Redesigning a nanobody against a bacterial 8-oxo-dGTP diphosphatase

The target is an 8-oxo-dGTP diphosphatase from Chloroflexota, a type of enzyme that hydrolyses an oxidized nucleotide before it can enter DNA.

The target sequence, possibly one domain of the protein, is: MKYIVNVEGAIVRGDQYLMIIRGQGEAHAGGALSFVGGKVETIENATDVLEETLRREIMEEVGIHVSEMSYVQSSHFIAGDDRVVDIVFLCRCEAGEPRIADLQEVESILWLTAAEVQEHSLCPSWTLAAMQRVEAPRHRLKW

The site spans strands, loops and helices. Target Phe77 and Trp126 offer aromatic surfaces, Ile78 to Gly80 offers backbone for hydrogen bonding, and Lys39, Asp82 and Asp86 supply charges. All structures and binding outcomes here come from prediction rather than experiment.

The starting nanobody is: QVQLVESGGGLVQPGRSLRLSCAASGYISEDVPMAWYRQAPGKQRELVASITSDNSAKYADSVKGRFTISRDNGKNTVYLQMNSLKPEDTAVYYCNVGPGWYWGQGTQVTVSS

Predicted starting complex, target first:
């Protein structure tokens, strides 16, 4: 039995979130609206491993820096011998414009309000559920 | 490791129905997200229907009202009921378990007049 740890970033600027359409690369949810994120790897730092993984994935996929990260939720599912833990952070965007930095992982980049994300035709039900959870922290933190 | 096998595809005339099934080997928790995607020739793969742990379902606009996603946790199976099929629904349909994590090999659906 092993755990897979995945981290995702709901990157916010004003009242808009940076969302991506996942690329058609192997074994990914190509054609779906998603947060930026990825798996914890064995080469990560020993401390703050979730945050450092997410910073790396954000830079690799969309080429920007985030200033603050705030835990929102974690979820879990089991498939066969795999146990997957997914962790969502609310992330504050630093200055600069995102770009497609990994063409295999990212097809397009969108700045969308929470309502626009939830109504988007390519928004899967799990992204909708996560978006509903990030709005309260965003308002509380006045980001 | 979980393995996914899709079935139920085929050639049908417009207006007819098909029911796709996706059987998963091994244990799948009741709360695992599941989805159906499709890829038409020369097009990118697109989300068709998804279902979360609370059994809330979402559908692509092009299939809403015609397609229904459902799951039978006792049989580790997810279904896609496809009614009122149109030529535009022609594609390979892929089962997905765990948000983009595990994929089946696909089943062909062809809707031809």

Numbering runs sequentially along each chain and follows no antibody scheme. The binder's first recognition loop, CDR1, lies along target Phe77 to Gly80, its CDR2 meets target Ser125 and Trp126, and its CDR3 reaches across the strands. Each trial modifies the parent sequence, meaning the best design so far.

Trial 1 makes Gly98Phe in CDR3, where the glycine only grazes target Phe77. Computed binding goes down, and the replacement is dropped. The new ring rests against target Phe77, Asp86 and Trp126, but binder Ser50 and Pro99 lose their packing on that tryptophan, and binder Lys58 loses its packing on target Cys123. Making room for the ring may cost more than it returns in this parent.

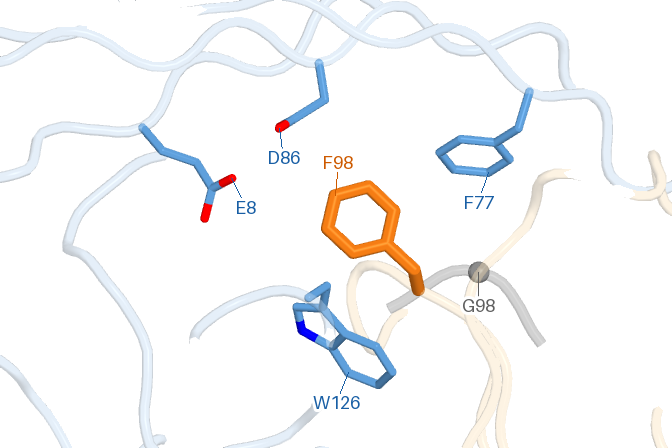
Gly98Phe beside target Glu8, Phe77, Asp86 and Trp126, with the old side chain gray, the new one orange and target residues blue. Only one of the repeated predictions is pictured each time, with dashes for its possible hydrogen bonds; some don't hold up in repeat predictions, and the text doesn't count them.

Trial 2 makes Trp101Glu in CDR3. The tryptophan covers target Ile4, Asn6, Lys39, Phe77 and Val84. The variant is predicted to bind more weakly and is set aside. Glutamate finds no lasting contact, and CDR2 also loses some packing. In this setting, a small charged side chain probably cannot stand in for a broad ring on a partly hydrophobic patch.

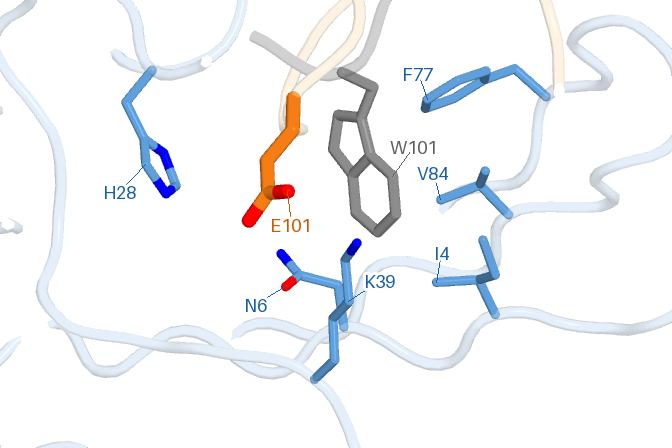
Trp101Glu with target Ile4, Asn6, His28, Lys39, Phe77 and Val84.

Trial 3 combines Ile28Phe in CDR1 with Thr52Ile and Ser56Asn in CDR2. Ile28 brushes target Ile78, Thr52 sits against target Ser125 and Trp126, and Ser56 just reaches that serine. Together they are predicted to be helpful, and all three enter the parent sequence. Phe28 now lies against target Ala79, while the CDR2 replacements keep the old contacts. The added packing and a more hydrophobic neighbor for target Trp126 are both plausible contributors, but this trial cannot separate them.

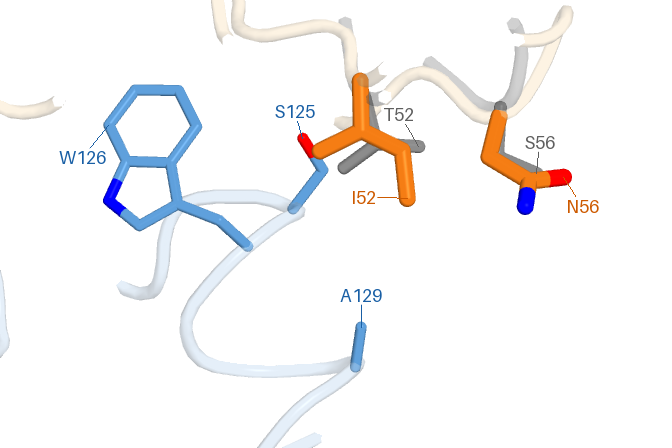
Thr52Ile and Ser56Asn with target Ser125, Trp126 and Ala129.

Trial 4 makes Tyr27Leu, Pro33Ile, Ile51Tyr and Gly100Val, across all three loops. Tyr27 rests on target Ile78 and shares a backbone hydrogen bond with target Gly80, and Pro33 meets target Phe77 and Trp126. Ile51 skims target Ser125 and Trp126, as Gly100 does target Ala27 to Ala29. Computed binding goes down sharply, and none is kept. The binder cannot be placed reliably on the target, so there are no new contacts from which to assign blame.

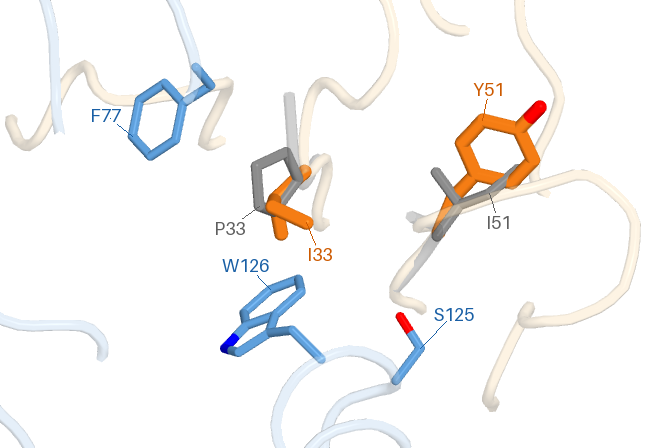
Pro33Ile and Ile51Tyr, laid onto the parent's pose, with target Phe77, Ser125 and Trp126.

Trial 5 makes Tyr59Leu in CDR2, where the tyrosine has only glancing contact with target Ser121. The variant is expected to be a stronger binder and becomes the parent sequence. Leucine has no persistent target contact, yet backbone hydrogen bonds appear from binder Leu47 to target Gly31 and from binder Asp61 to target Ser121, while some other contacts lapse. The benefit seems indirect, perhaps letting the nearby framework settle differently.

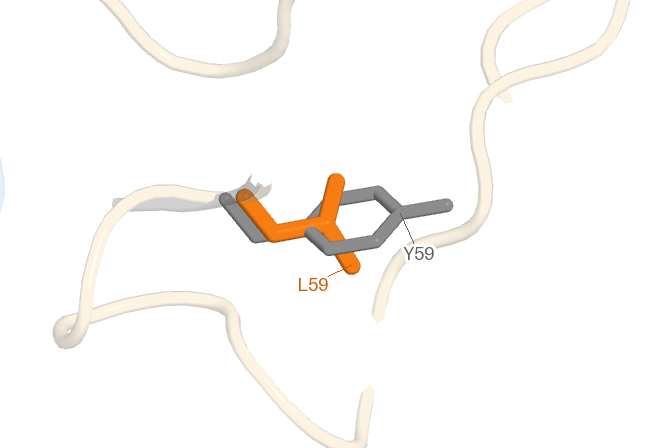
Tyr59Leu, with no target residue close enough to draw.

Trial 6 returns to Gly98Phe, with the glycine still only skimming target Phe77. Computed binding goes up, and Phe98 is carried forward. The ring again meets target Phe77, Asp86 and Trp126, and binder Val97 gains packing on target Phe77. Binder Pro99 gives up both aromatic partners, but the CDR2 losses of trial 1 do not recur. The intervening replacements may have allowed the ring to fit at a lower cost.

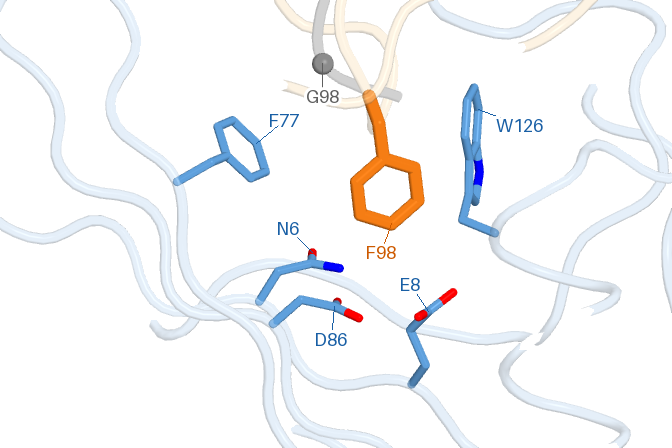
Gly98Phe with target Asn6, Glu8, Phe77, Asp86 and Trp126.

Trial 7 combines Phe28Ile, Pro33Leu, Pro99Ala and Gly100Ser. In CDR1, Phe28 covers target Ala79 and Pro33 meets target Phe77 and Trp126. In CDR3, Pro99 lightly touches target Asn6 and Ala29, and Gly100 brushes target His28 and Ala29. The set is predicted to be very harmful and is discarded. No dependable model of the complex emerges. Removing two prolines might loosen the loops, but that remains conjecture.

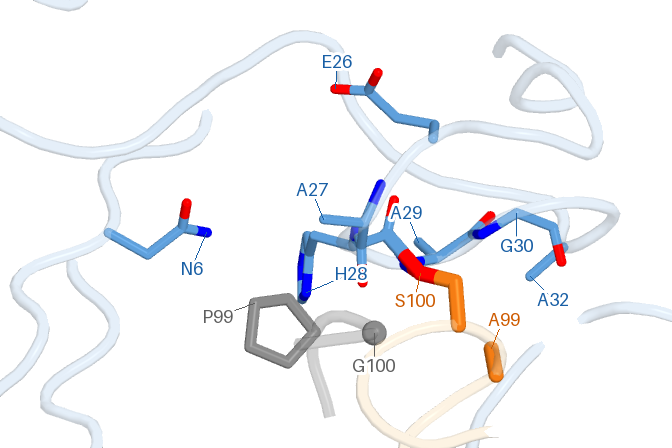
Gly100Ser and Pro99Ala with target Asn6, Glu26 to Gly30, and Ala32.

Trial 8 makes Ile51Ser in CDR2, at a residue that hardly reaches target Ser125 and Trp126. The variant is predicted to bind far more weakly, so isoleucine stays. Ser51 gains a backbone hydrogen bond to target Ser125, but the framework hydrogen bonds acquired in trial 5 disappear. Isoleucine at this position usually points into a nanobody's core, so its shape probably supports the binding surface from behind.

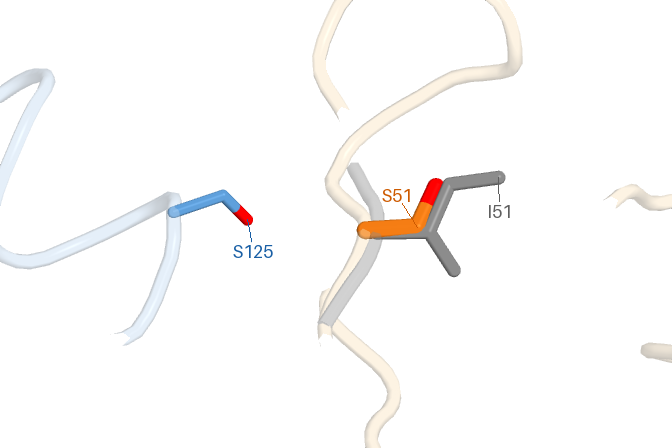
Ile51Ser with target Ser125.

Trial 9 repeats Trp101Glu. The tryptophan now lies against target Ile4, Asn6, Lys39 and Val84. The replacement is predicted to be harmless, leaving binding about the same, and the parent sequence is retained. Glutamate only brushes target Ile4 and Lys39, but nothing is lost elsewhere. The tryptophan may matter less now that it no longer covers target Phe77, which binder Phe98 contacts.

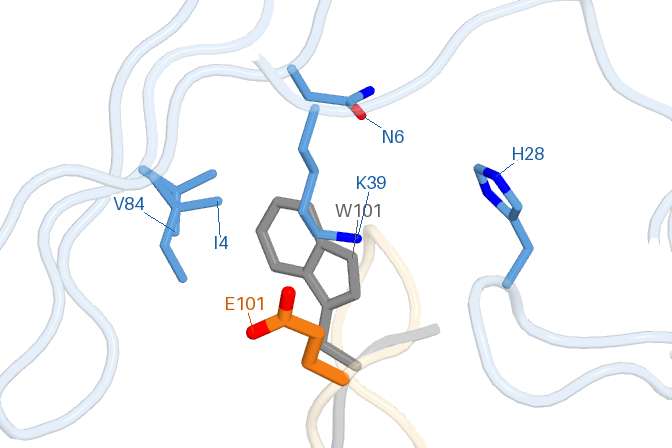
Trp101Glu with target Ile4, Asn6, His28, Lys39 and Val84.

Trial 10 makes Asn56His in CDR2, where asparagine sits at the fringe of target Ser125 and Ala129. Computed binding goes down steeply, and Asn56 remains. Histidine still grazes target Ser125, and the contacts do not explain so large a loss.

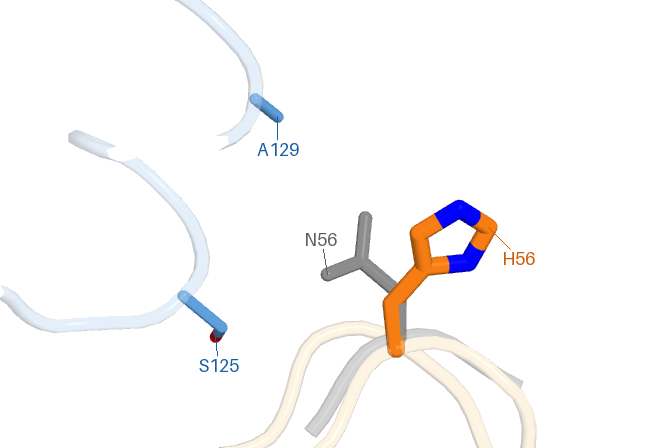
Asn56His with target Ser125 and Ala129.

Trial 11 makes Phe28Pro, replacing the CDR1 ring that rests on target Ala79. This is expected to be a much weaker binder and is not kept. Proline makes no stable target contact. Next door, binder Tyr27 loses its packing on target Ile78, and binder Ser29 loses its backbone pairing with the same residue. Besides removing the ring, proline restricts the backbone, which probably distorts this stretch.

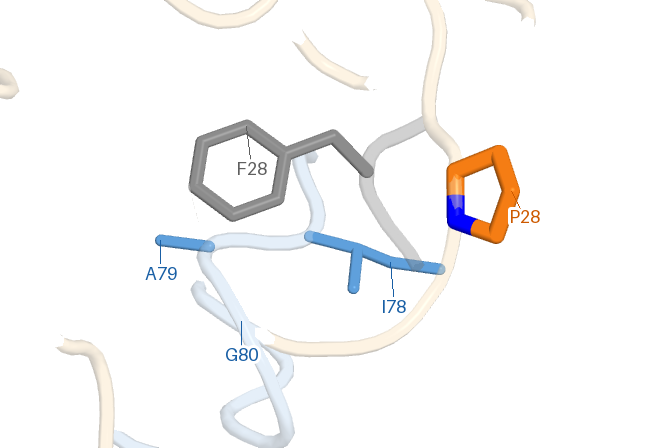
Phe28Pro with target Ile78, Ala79 and Gly80.

Trial 12 brings together Phe28Trp, Val32Ile, Ile51Met and Gly100Asn. Phe28 and Val32 sit on target Ala79 and Phe77, respectively. Ile51 lightly touches target Ser125 and Trp126, and Gly100 skims target His28 and Ala29. The combination is predicted to be strongly harmful, leaving the parent sequence unchanged. Trp28 and Ile32 keep the old partners, while Met51 and Asn100 make only marginal contacts. Binder Pro33 comes off target Phe77, and framework contacts rearrange. Altered side-chain shapes may disturb the fit, but no single cause is isolated.

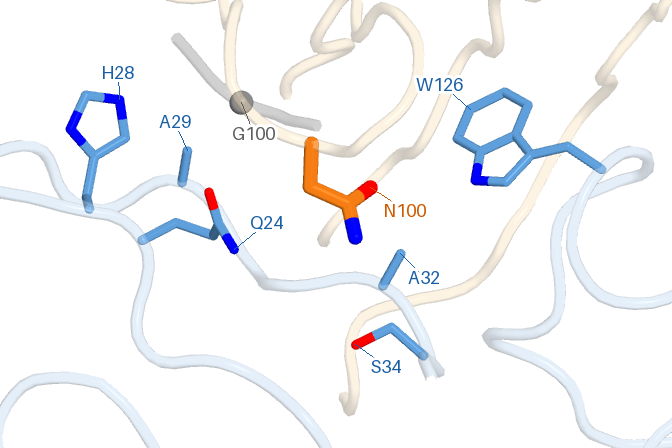
Gly100Asn with target Gln24, His28, Ala29, Ala32, Ser34 and Trp126.

Trial 13 makes Ile51Leu, Asp54Lys and Trp101Glu. Ile51 grazes target Ser125 and Trp126, Asp54 in CDR2 has no regular target partner, and Trp101 covers target Ile4, Asn6, Lys39 and Val84. The variant is predicted to bind much more weakly and is dropped. Glu101 forms a salt bridge with target Lys39, but the binder shifts and its Pro33 leaves target Phe77. Since Trp101Glu alone is tolerated in this parent, suspicion falls on the CDR2 replacements or on the combination.

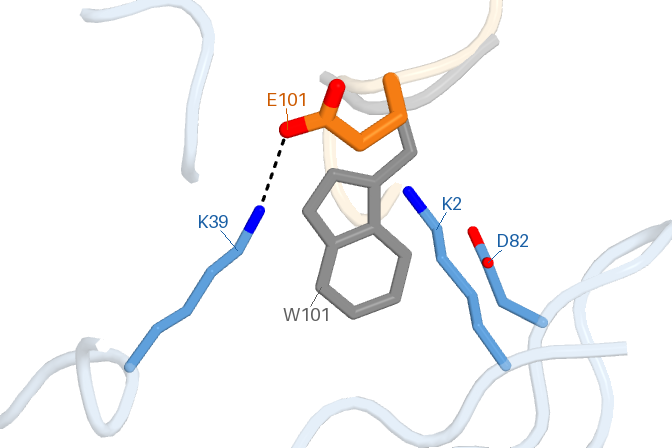
Trp101Glu with target Lys2, Lys39 and Asp82, with the parent laid onto the new pose.

Trial 14 changes CDR3 with Asn96Tyr, Pro99Leu, Gly100Ser and Trp101Glu. Asn96, Pro99 and Gly100 make only faint contacts, all including target Ala29, while Trp101 lies on its patch around target Lys39. Computed binding goes up, and all four join the parent sequence. Tyr96 fits against target Ala29 and Trp126. Leu99 covers target Asn6, Val84 and Asp86, and its backbone hydrogen-bonds to target Lys39. Ser100 hydrogen-bonds to target Asp82, and Glu101 forms a salt bridge with target Lys39. Leucine plausibly takes over part of the tryptophan's packing while glutamate complements the lysine's charge, though the credit belongs to the group.

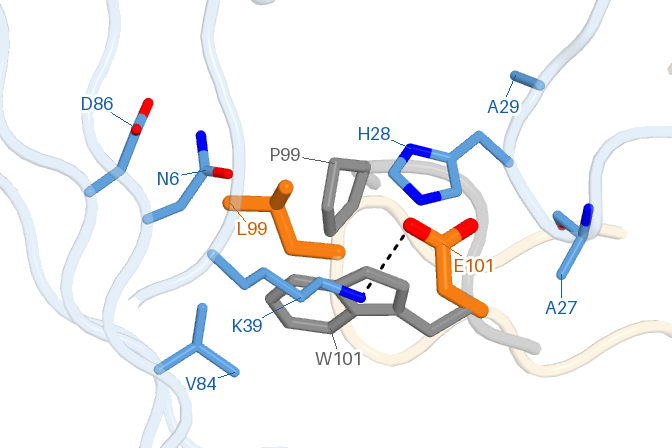
Trp101Glu and Pro99Leu with target Asn6, Ala27 to Ala29, Lys39, Val84 and Asp86.

Trial 15 makes Phe28Arg, with the phenylalanine still against target Ala79. The replacement is predicted to be very harmful, so Phe28 stays. Arginine loses that packing and merely brushes target Ile78. A flexible, charged side chain is probably a poor cover for an alanine methyl group.

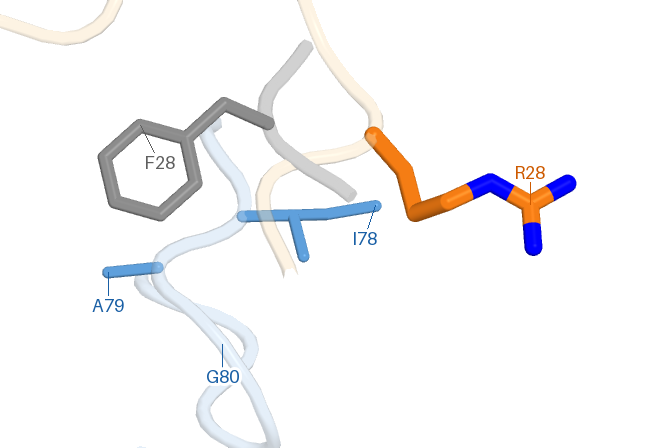
Phe28Arg with target Ile78, Ala79 and Gly80.

The best design comes from trial 14 and carries Ile28Phe, Thr52Ile, Ser56Asn, Tyr59Leu, Asn96Tyr, Gly98Phe, Pro99Leu, Gly100Ser and Trp101Glu. It is predicted to bind far more tightly than the starting nanobody, with a confidently modelled interface.

Its sequence is: QVQLVESGGGLVQPGRSLRLSCAASGYFSEDVPMAWYRQAPGKQRELVASIISDNNAKLADSVKGRFTISRDNGKNTVYLQMNSLKPEDTAVYYCYVFLSEYWGQGTQVTVSS

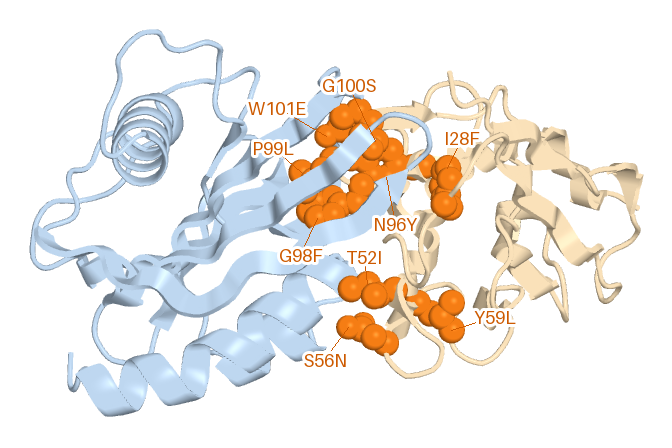
The final complex, with the target pale blue, the binder pale orange and side chains that differ from the start as orange spheres.

For this target, the predictions favor nonpolar and aromatic side chains around its Phe77 and Trp126, supplied by binder Val32, Pro33, Ile52, Tyr96 and Phe98. They favor a CDR1 whose backbone pairs with target Ile78 and Gly80 through binder Ser29 and Tyr27, with Phe28 over target Ala79. In and beside CDR2, binder Ser50, Lys58 and Asp61 provide hydrogen bonds along target Gln118 to Ser125, and binder Ile51, Asn56 and Leu59 are preferred despite little direct packing.

On the target's strands, the predictions favor hydrophobic cover near Val84 together with polar partners for Asp82 and Lys39, provided as a set by binder Leu99, Ser100 and Glu101. They argue against proline or arginine at binder position 28, serine at 51 and histidine at 56, and every combination that replaces Ile51 also fares badly. Binder Phe98 and Glu101 depend on their surroundings: each lowers computed binding in the starting nanobody, so each needs judging in the sequence that will carry it.